Mutations in a minibinder against bacterial D-fructose-6-phosphate amidotransferase

The target is a bacterial D-fructose-6-phosphate amidotransferase, possibly a single domain of it.

Target sequence: MKVYIVADITVHDPETYQKYIEQVPATVTKYGGHYLVRAGKVTGGAEGWQPQGRLVIIEFPGQQAYERWKNSDEYQTIAKIRESASTSRAFLAEGFEASGS

Starting binder sequence: SMNGMLSPAFVRAIARERKQLVRRMERAGLEADAEYLSLLTSEFEEAKTAAEQRKVVQYLVRFLDRVAEREGDREARRIAEILKRVLA

Folding the sequences together gives this model.
């Protein structure tokens, strides 16, 4: 079952954050993930709920792939860059799969 | 000069130029550059004070200068030069 990490990222130090942007895609790809939403202005949407910052959505083929990525040394190293340059809120959501399979 | 907020007409004109550059970067496989330019564009449009606008313009100039030098991109150079005059 595919899983989706959904993140709302407020950038405080754009130049430091740029270093994270340059390095993180390779770590995502290594563990079988790929971006569905890769930041940018969110437009429209329902009243009362929108991300406060940049919306990021990354798809992984399963919970185990996500956990391997999140706990990897290469991602943990670059995650410190993101943490120093931004404030984020994130959650993991399970994808939809028809139960009548 | 960045003594006050930039006019809405100027902001829109710069926004159009940056959109074209983002699309070119995406077609060229410069995805990290395109993402960073999109970040700075959003901050430029969302800035609420002259000080915030000035800071974002400084980030844009530094970034566009690097792109112009690295890629030989004439449009990045042109936009950077326009923005440098605003900072002066």
């Amino acid at each position: 079952m595919k899983v989706y990490i959904v993140a709302d990222i407020t950038v405080h130090d754009p130049e430091t954050y740029q270093k994270y942007i340059e390095q993180v895609p390779a770590t995502v790809t290594k563990y079988g993930g790929h971006y569905l939403v890769r930041a940018g202005k969110v437009t429209g949407g329902a009243e009362g709920w929108q991300p406060q910052g940049r919306l990021v959505i990354i798809e992984f083929p399963g919970q185990q792939a996500y956990e391997r990525w999140k706990n990897s040394d290469e991602y943990q190293t670059i995650a410190k860059i993101r943490e120093s340059a931004s404030t984020s809120r994130a959650f993991l959501a399970e994808g939809f799969e028809a139960s009548g399979s | 000069s960045m003594n006050g907020m930039l006019s809405p007409a100027f902001v829109r004109a710069i926004a159009r130029e940056r959109k074209q550059l983002v699309r070119r970067m995406e077609r060229a496989g410069l995805e990290a550059d395109a993402e960073y330019l999109s970040l700075l564009t959003s901050e430029f449009e969302e800035a609420k004070t002259a000080a915030e606008q000035r800071k974002v313009v400084q980030y844009l100039v530094r970034f566009l200068d690097r792109v112009a030098e690295r890629e030989g991109d004439r449009e990045a150079r042109r936009i950077a030069e326009i923005l440098k005059r605003v900072l002066a």

All structures and binding effects described here are computed predictions, not experimental measurements.

Mutating tyrosine 36 to leucine and leucine 39 to glutamine, both in the binder's second helix, is predicted to lower affinity sharply. In the starting design, Tyr36 packs against target Pro14, Gln18 and Ile21, and Leu39 against target Val11 and Arg54. The variant has no reliable bound model, perhaps because a smaller side chain and a polar one cover this largely nonpolar patch poorly.

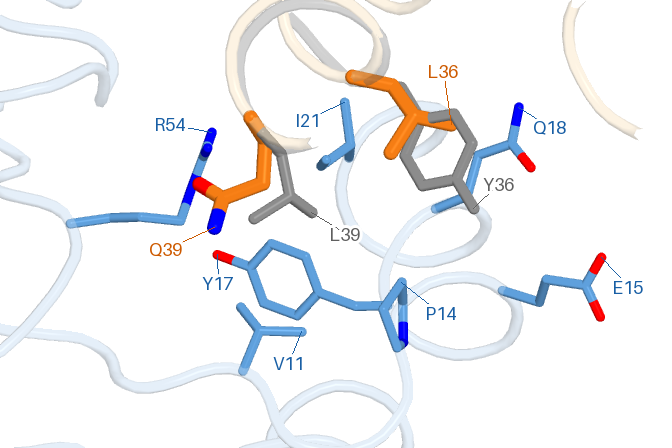
Tyrosine 36 to leucine and leucine 39 to glutamine, overlaid on the earlier pose near target Val11, Pro14 and Ile21, with old side chains gray, new ones orange and target residues blue. The close-ups each come from a single predicted structure, whose polar contacts are dashed; only those that persist from model to model count as bonds in the text.

Against the starting design, methionine 2 to phenylalanine with arginine 18 to leucine is predicted to give a better binder. Neither position, in a loop and the first helix respectively, contacts the target steadily before or after. Binder Ser42 gains a hydrogen bond to target Arg54, so any benefit seems indirect. Both mutations are carried forward.

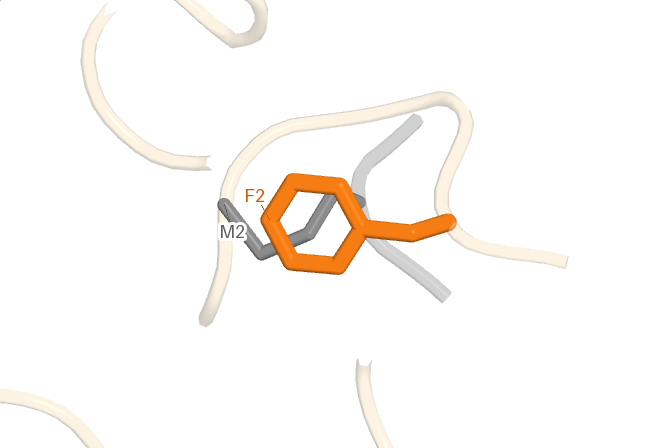
Methionine 2 to phenylalanine, with no target residue near enough to draw.

If the binder takes on serine 38 to tyrosine and leucine 39 to valine, its engagement will likely be severely impaired. In the best design so far, Ser38 hydrogen-bonds to target Arg54, and Leu39 packs against target Val11, Pro14 and Arg54. The variant cannot be placed with confidence. Tyrosine may be too bulky, or valine too short.

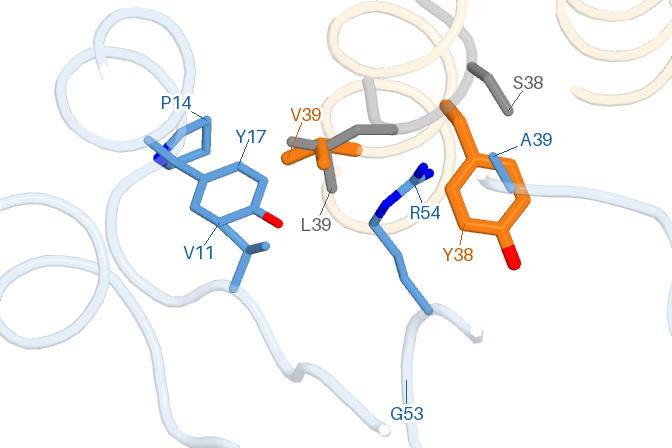
Serine 38 to tyrosine and leucine 39 to valine, near target Val11, Pro14 and Arg54.

There is reason to expect that glutamate 43 to aspartate with phenylalanine 63 to asparagine weakens binding. Position 43 trades a faint contact with target Val11 for one with Pro14, while position 63, in the third helix, grazes target Gln18 either way. These contacts explain little, though losing phenylalanine might loosen the binder's own packing.

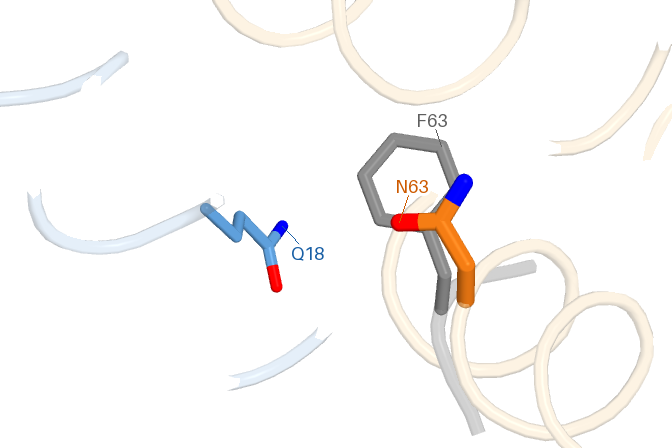
Phenylalanine 63 to asparagine, beside target Gln18.

Tyrosine 36 to asparagine with leucine 39 to glutamate lowers predicted affinity greatly. No dependable complex emerges. Both packing residues become polar, and the likely cost of burying them against target Val11, Pro14 and Ile21 may outweigh any attraction between the glutamate and target Arg54.

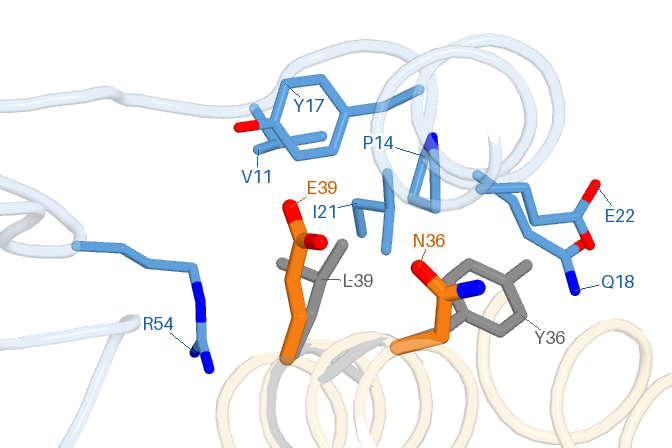
Tyrosine 36 to asparagine and leucine 39 to glutamate, overlaid on the earlier pose near target Val11, Pro14, Ile21 and Arg54.

Relative to the best design so far, alanine 32 to phenylalanine with arginine 62 to glutamine is predicted to leave a much poorer binder. Ala32, in the second helix, rests against target Glu22, and Arg62, in the third, forms a salt bridge with target Glu15. The variant's position is uncertain. Neutral glutamine cannot keep that bridge, but its effect is not separable from the added ring's.

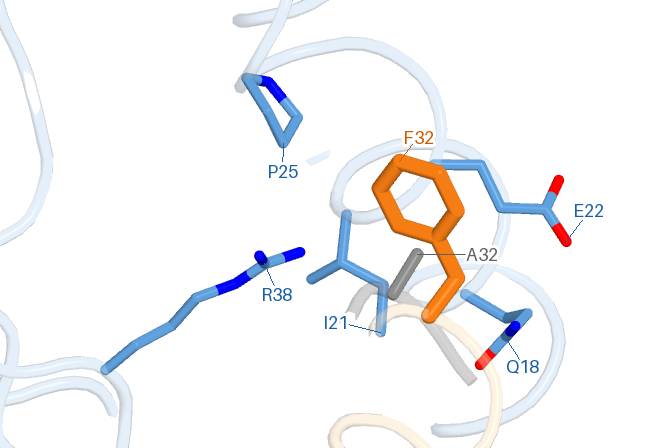
Alanine 32 to phenylalanine, near target Ile21, Glu22 and Pro25.

With leucine 39 to methionine and serine 42 to asparagine, engagement will likely be impaired. Met39 keeps leucine's contacts and adds target Tyr17, but Asn42 only brushes target Gly40 and Lys41. The hydrogen bonds from binder positions 38 and 42 to target Arg54 disappear, and binder Asp33 approaches the like-charged target Glu22. A new salt bridge from binder Glu35 to Arg54 apparently does not compensate.

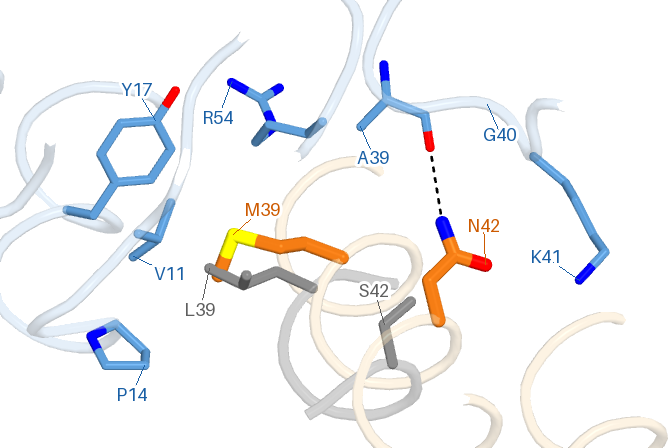
Leucine 39 to methionine and serine 42 to asparagine, near target Tyr17, Gly40, Lys41 and Arg54.

Glutamate 31 to glutamine with leucine 39 to aspartate can be expected to make binding far weaker. The first mutation removes the charge that pairs with target Arg38, and the second puts a short acid where leucine meets target Val11 and Pro14. Either could contribute to the absence of a trustworthy pose.

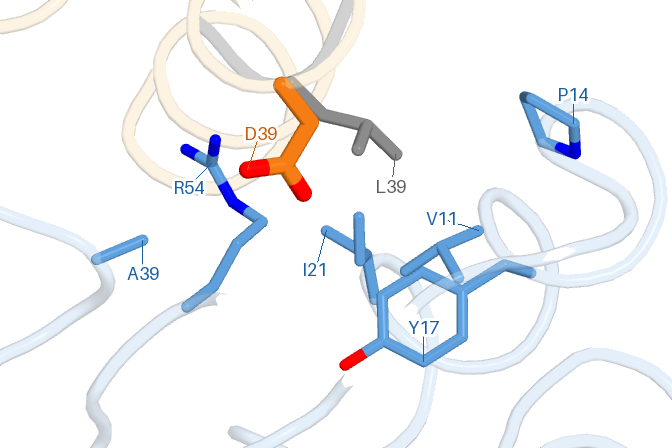
Leucine 39 to aspartate, overlaid on the earlier pose near target Val11, Pro14 and Arg54.

Leucine 40 to phenylalanine with arginine 66 to lysine brings a large drop in predicted affinity. Leu40 packs on target Pro14, and Arg66, in the third helix, hydrogen-bonds to target Gln18. The variant's binding mode is unresolved. The ring may fit poorly, and lysine keeps the charge but lacks arginine's reach and hydrogen-bonding geometry.

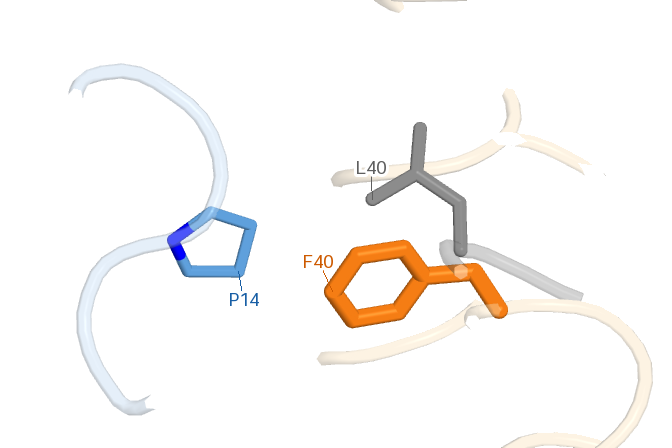
Leucine 40 to phenylalanine, beside target Pro14.

Compared with the best design so far, glutamate 31 to tryptophan with glutamate 35 to tyrosine is predicted to yield a far poorer binder. Both second-helix glutamates form salt bridges with target Arg38, and Glu35 also packs against it and target Ile21. No convincing complex is found, suggesting that aromatic bulk cannot replace this charge pairing.

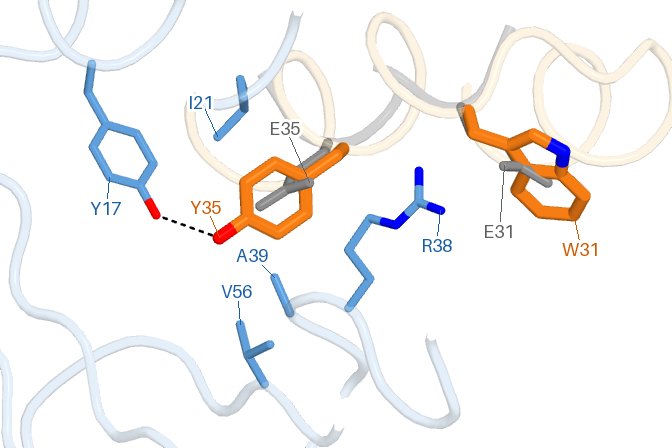
Glutamate 31 to tryptophan and glutamate 35 to tyrosine, near target Ile21 and Arg38.

If the binder acquires arginine 62 to leucine and arginine 66 to lysine, engagement will likely be greatly impaired. Leucine cannot form the salt bridge to target Glu15, and lysine may miss target Gln18. The pose is again unreliable, consistent with these arginines helping to anchor the third helix.

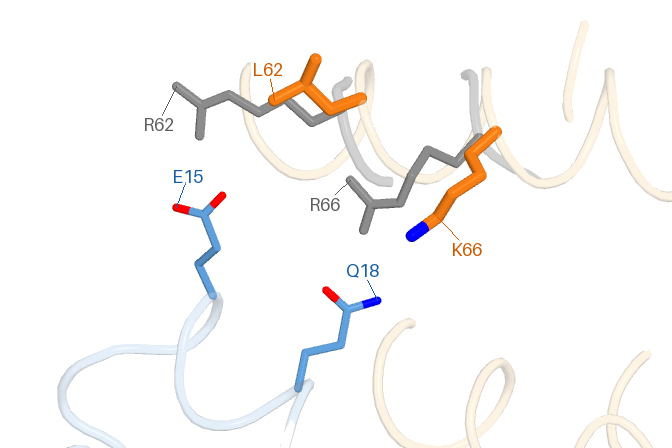
Arginine 62 to leucine and arginine 66 to lysine, near target Glu15 and Gln18.

There are grounds to expect that glutamate 31 to lysine with glutamate 43 to aspartate makes binding weaker. Lys31 has no steady contact in place of the salt bridge to target Arg38, which probably repels it, and Asp43 just grazes target Pro14. Binder Leu39 gains target Tyr17, but Ser42 loses its hydrogen bond to target Arg54.

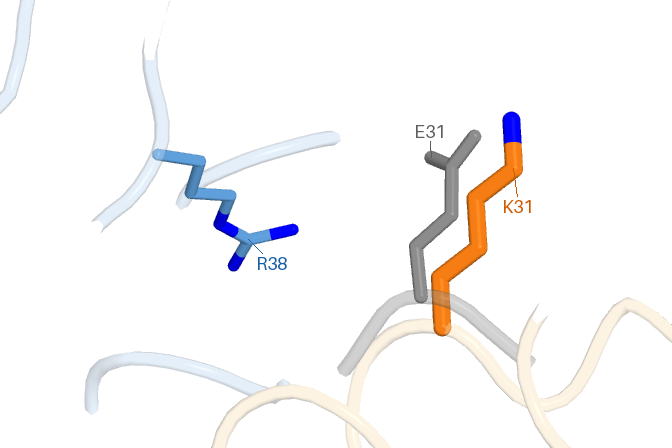
Glutamate 31 to lysine, near target Arg38.

Alanine 32 to leucine with glutamate 35 to lysine is predicted to cut affinity steeply. Leucine adds bulk beside target Glu22, and lysine turns a salt-bridge partner of target Arg38 into a like charge. Repulsion is a plausible cause, although no credible bound structure is available to show it.

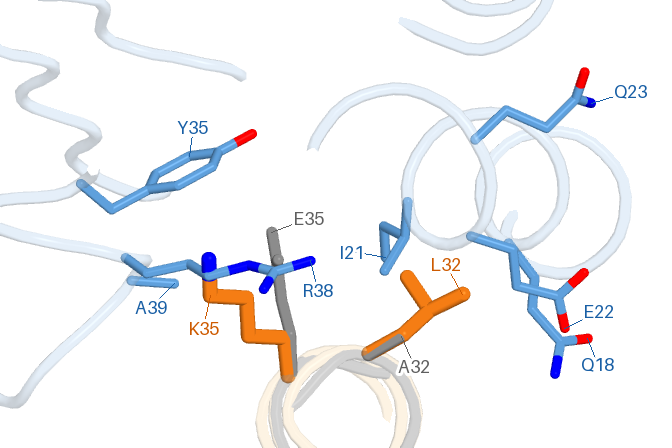
Alanine 32 to leucine and glutamate 35 to lysine, overlaid on the earlier pose near target Glu22 and Arg38.

Against the best design so far, serine 42 to aspartate with glutamate 43 to methionine is predicted to give a far better binder. On the second helix, Asp42 converts a hydrogen bond with target Arg54 into a salt bridge. Met43 packs on target Pro14, whereas the glutamate only skimmed target Val11. Acid facing arginine and a nonpolar chain facing proline both suit the surface, and their shares of the gain are unknown. Both mutations are carried forward.

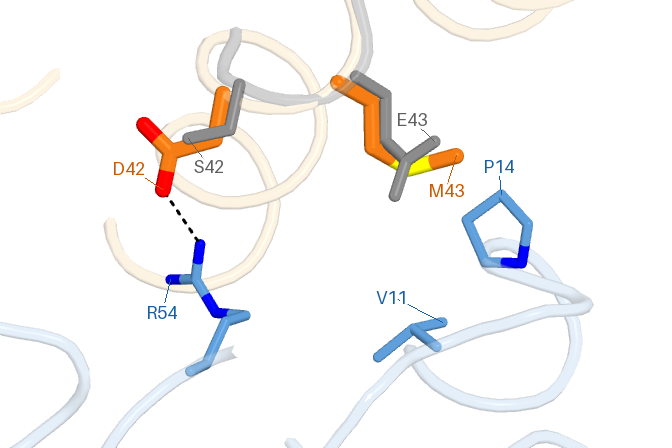
Serine 42 to aspartate and glutamate 43 to methionine, near target Val11, Pro14 and Arg54.

Should this binder take on leucine 40 to tryptophan and tyrosine 59 to isoleucine, engagement will likely be badly impaired. Trp40 extends beyond target Pro14 to Glu15 and Gln18, hydrogen-bonding to the latter. Ile59, in the third helix, merely brushes target Glu15, where tyrosine packed on it and Pro14. Binder Leu39 gains target Tyr17, Gln18 and Ile21, but Tyr36 loses target Pro14 and Ile21, and Ala32 loses target Glu22. The new contacts seem to come at the expense of the original fit.

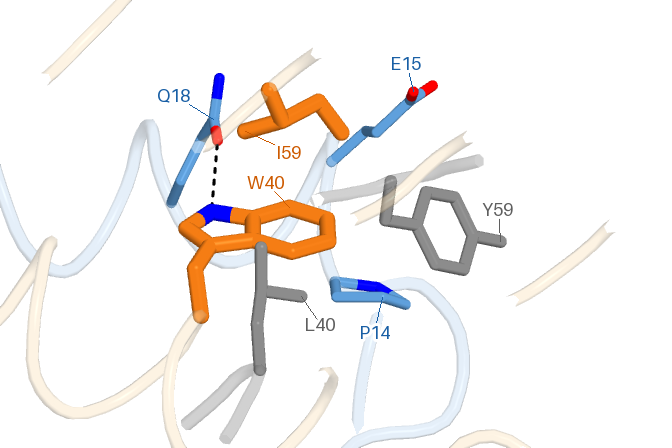
Leucine 40 to tryptophan and tyrosine 59 to isoleucine, near target Pro14, Glu15 and Gln18.

There is reason to expect that glutamate 35 to lysine with leucine 39 to aspartate weakens binding drastically. The modelled placement is unreliable. A positive charge replaces the partner of target Arg38, and an acid replaces the packing against target Val11 and Pro14, so both sites appear mismatched.

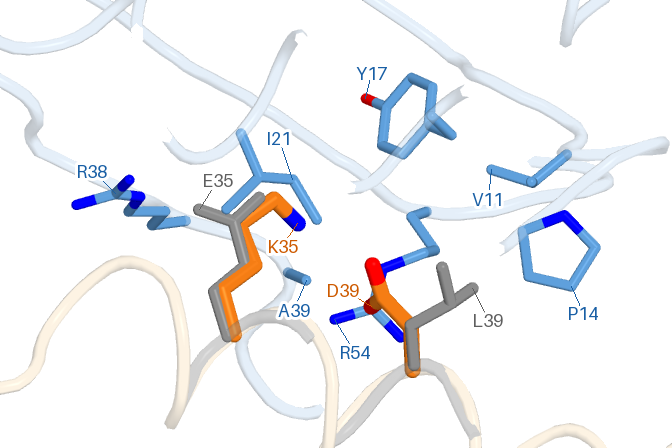
Glutamate 35 to lysine and leucine 39 to aspartate, overlaid on the earlier pose near target Val11, Pro14 and Arg38.

Glutamate 31 to aspartate with alanine 32 to phenylalanine leaves predicted affinity about unchanged. Glu31 by now only grazes target Arg38, and Asp31 makes no steady contact. Phe32 adds target Ile21 and Pro25 to alanine's contact with Glu22, while binder Ser38 loses its hydrogen bond to target Arg54. Gains and losses may cancel, but a ring at position 32 appears tolerable here. Neither mutation is kept.

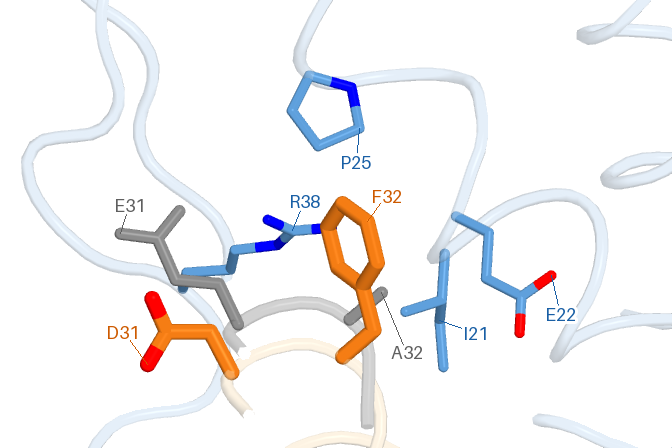
Glutamate 31 to aspartate and alanine 32 to phenylalanine, near target Ile21, Glu22, Pro25 and Arg38.

The best design overall carries Phe2, Leu18, Asp42 and Met43. It has a confidently modelled interface and is predicted to bind far better than the starting design.

Final binder sequence: SFNGMLSPAFVRAIARELKQLVRRMERAGLEADAEYLSLLTDMFEEAKTAAEQRKVVQYLVRFLDRVAEREGDREARRIAEILKRVLA

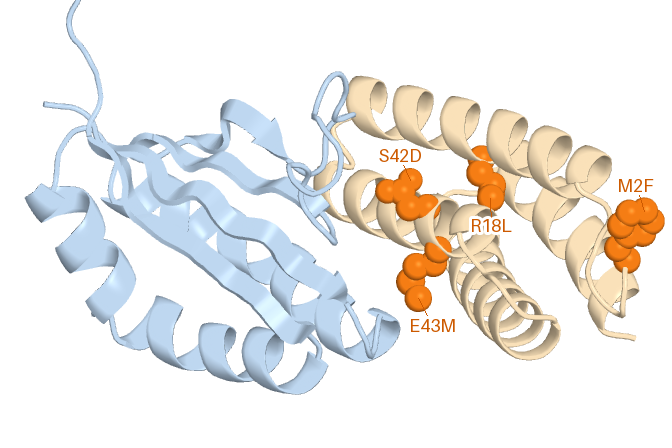
The final complex, with the target pale blue, the binder pale orange and side chains that differ from the start as orange spheres.

For this target, the predictions favor nonpolar packing around its Val11, Pro14 and Ile21, supplied by binder Tyr36, Leu39, Leu40 and Met43 on the second helix and Tyr59 on the third. Around that patch they favor complementary polar groups: binder Glu35 for target Arg38, Asp42 and Ser38 for target Arg54, Arg62 for target Glu15, and Arg66 for target Gln18. Binder positions 31 and 32 appear more permissive.

The predictions disfavor polar or shortened side chains at binder positions 36 and 39, aromatic bulk at 38 and 40, positive charge facing target Arg38, and replacement of Arg62 or Arg66. Because every variant pairs two mutations, these preferences for individual positions remain inferences.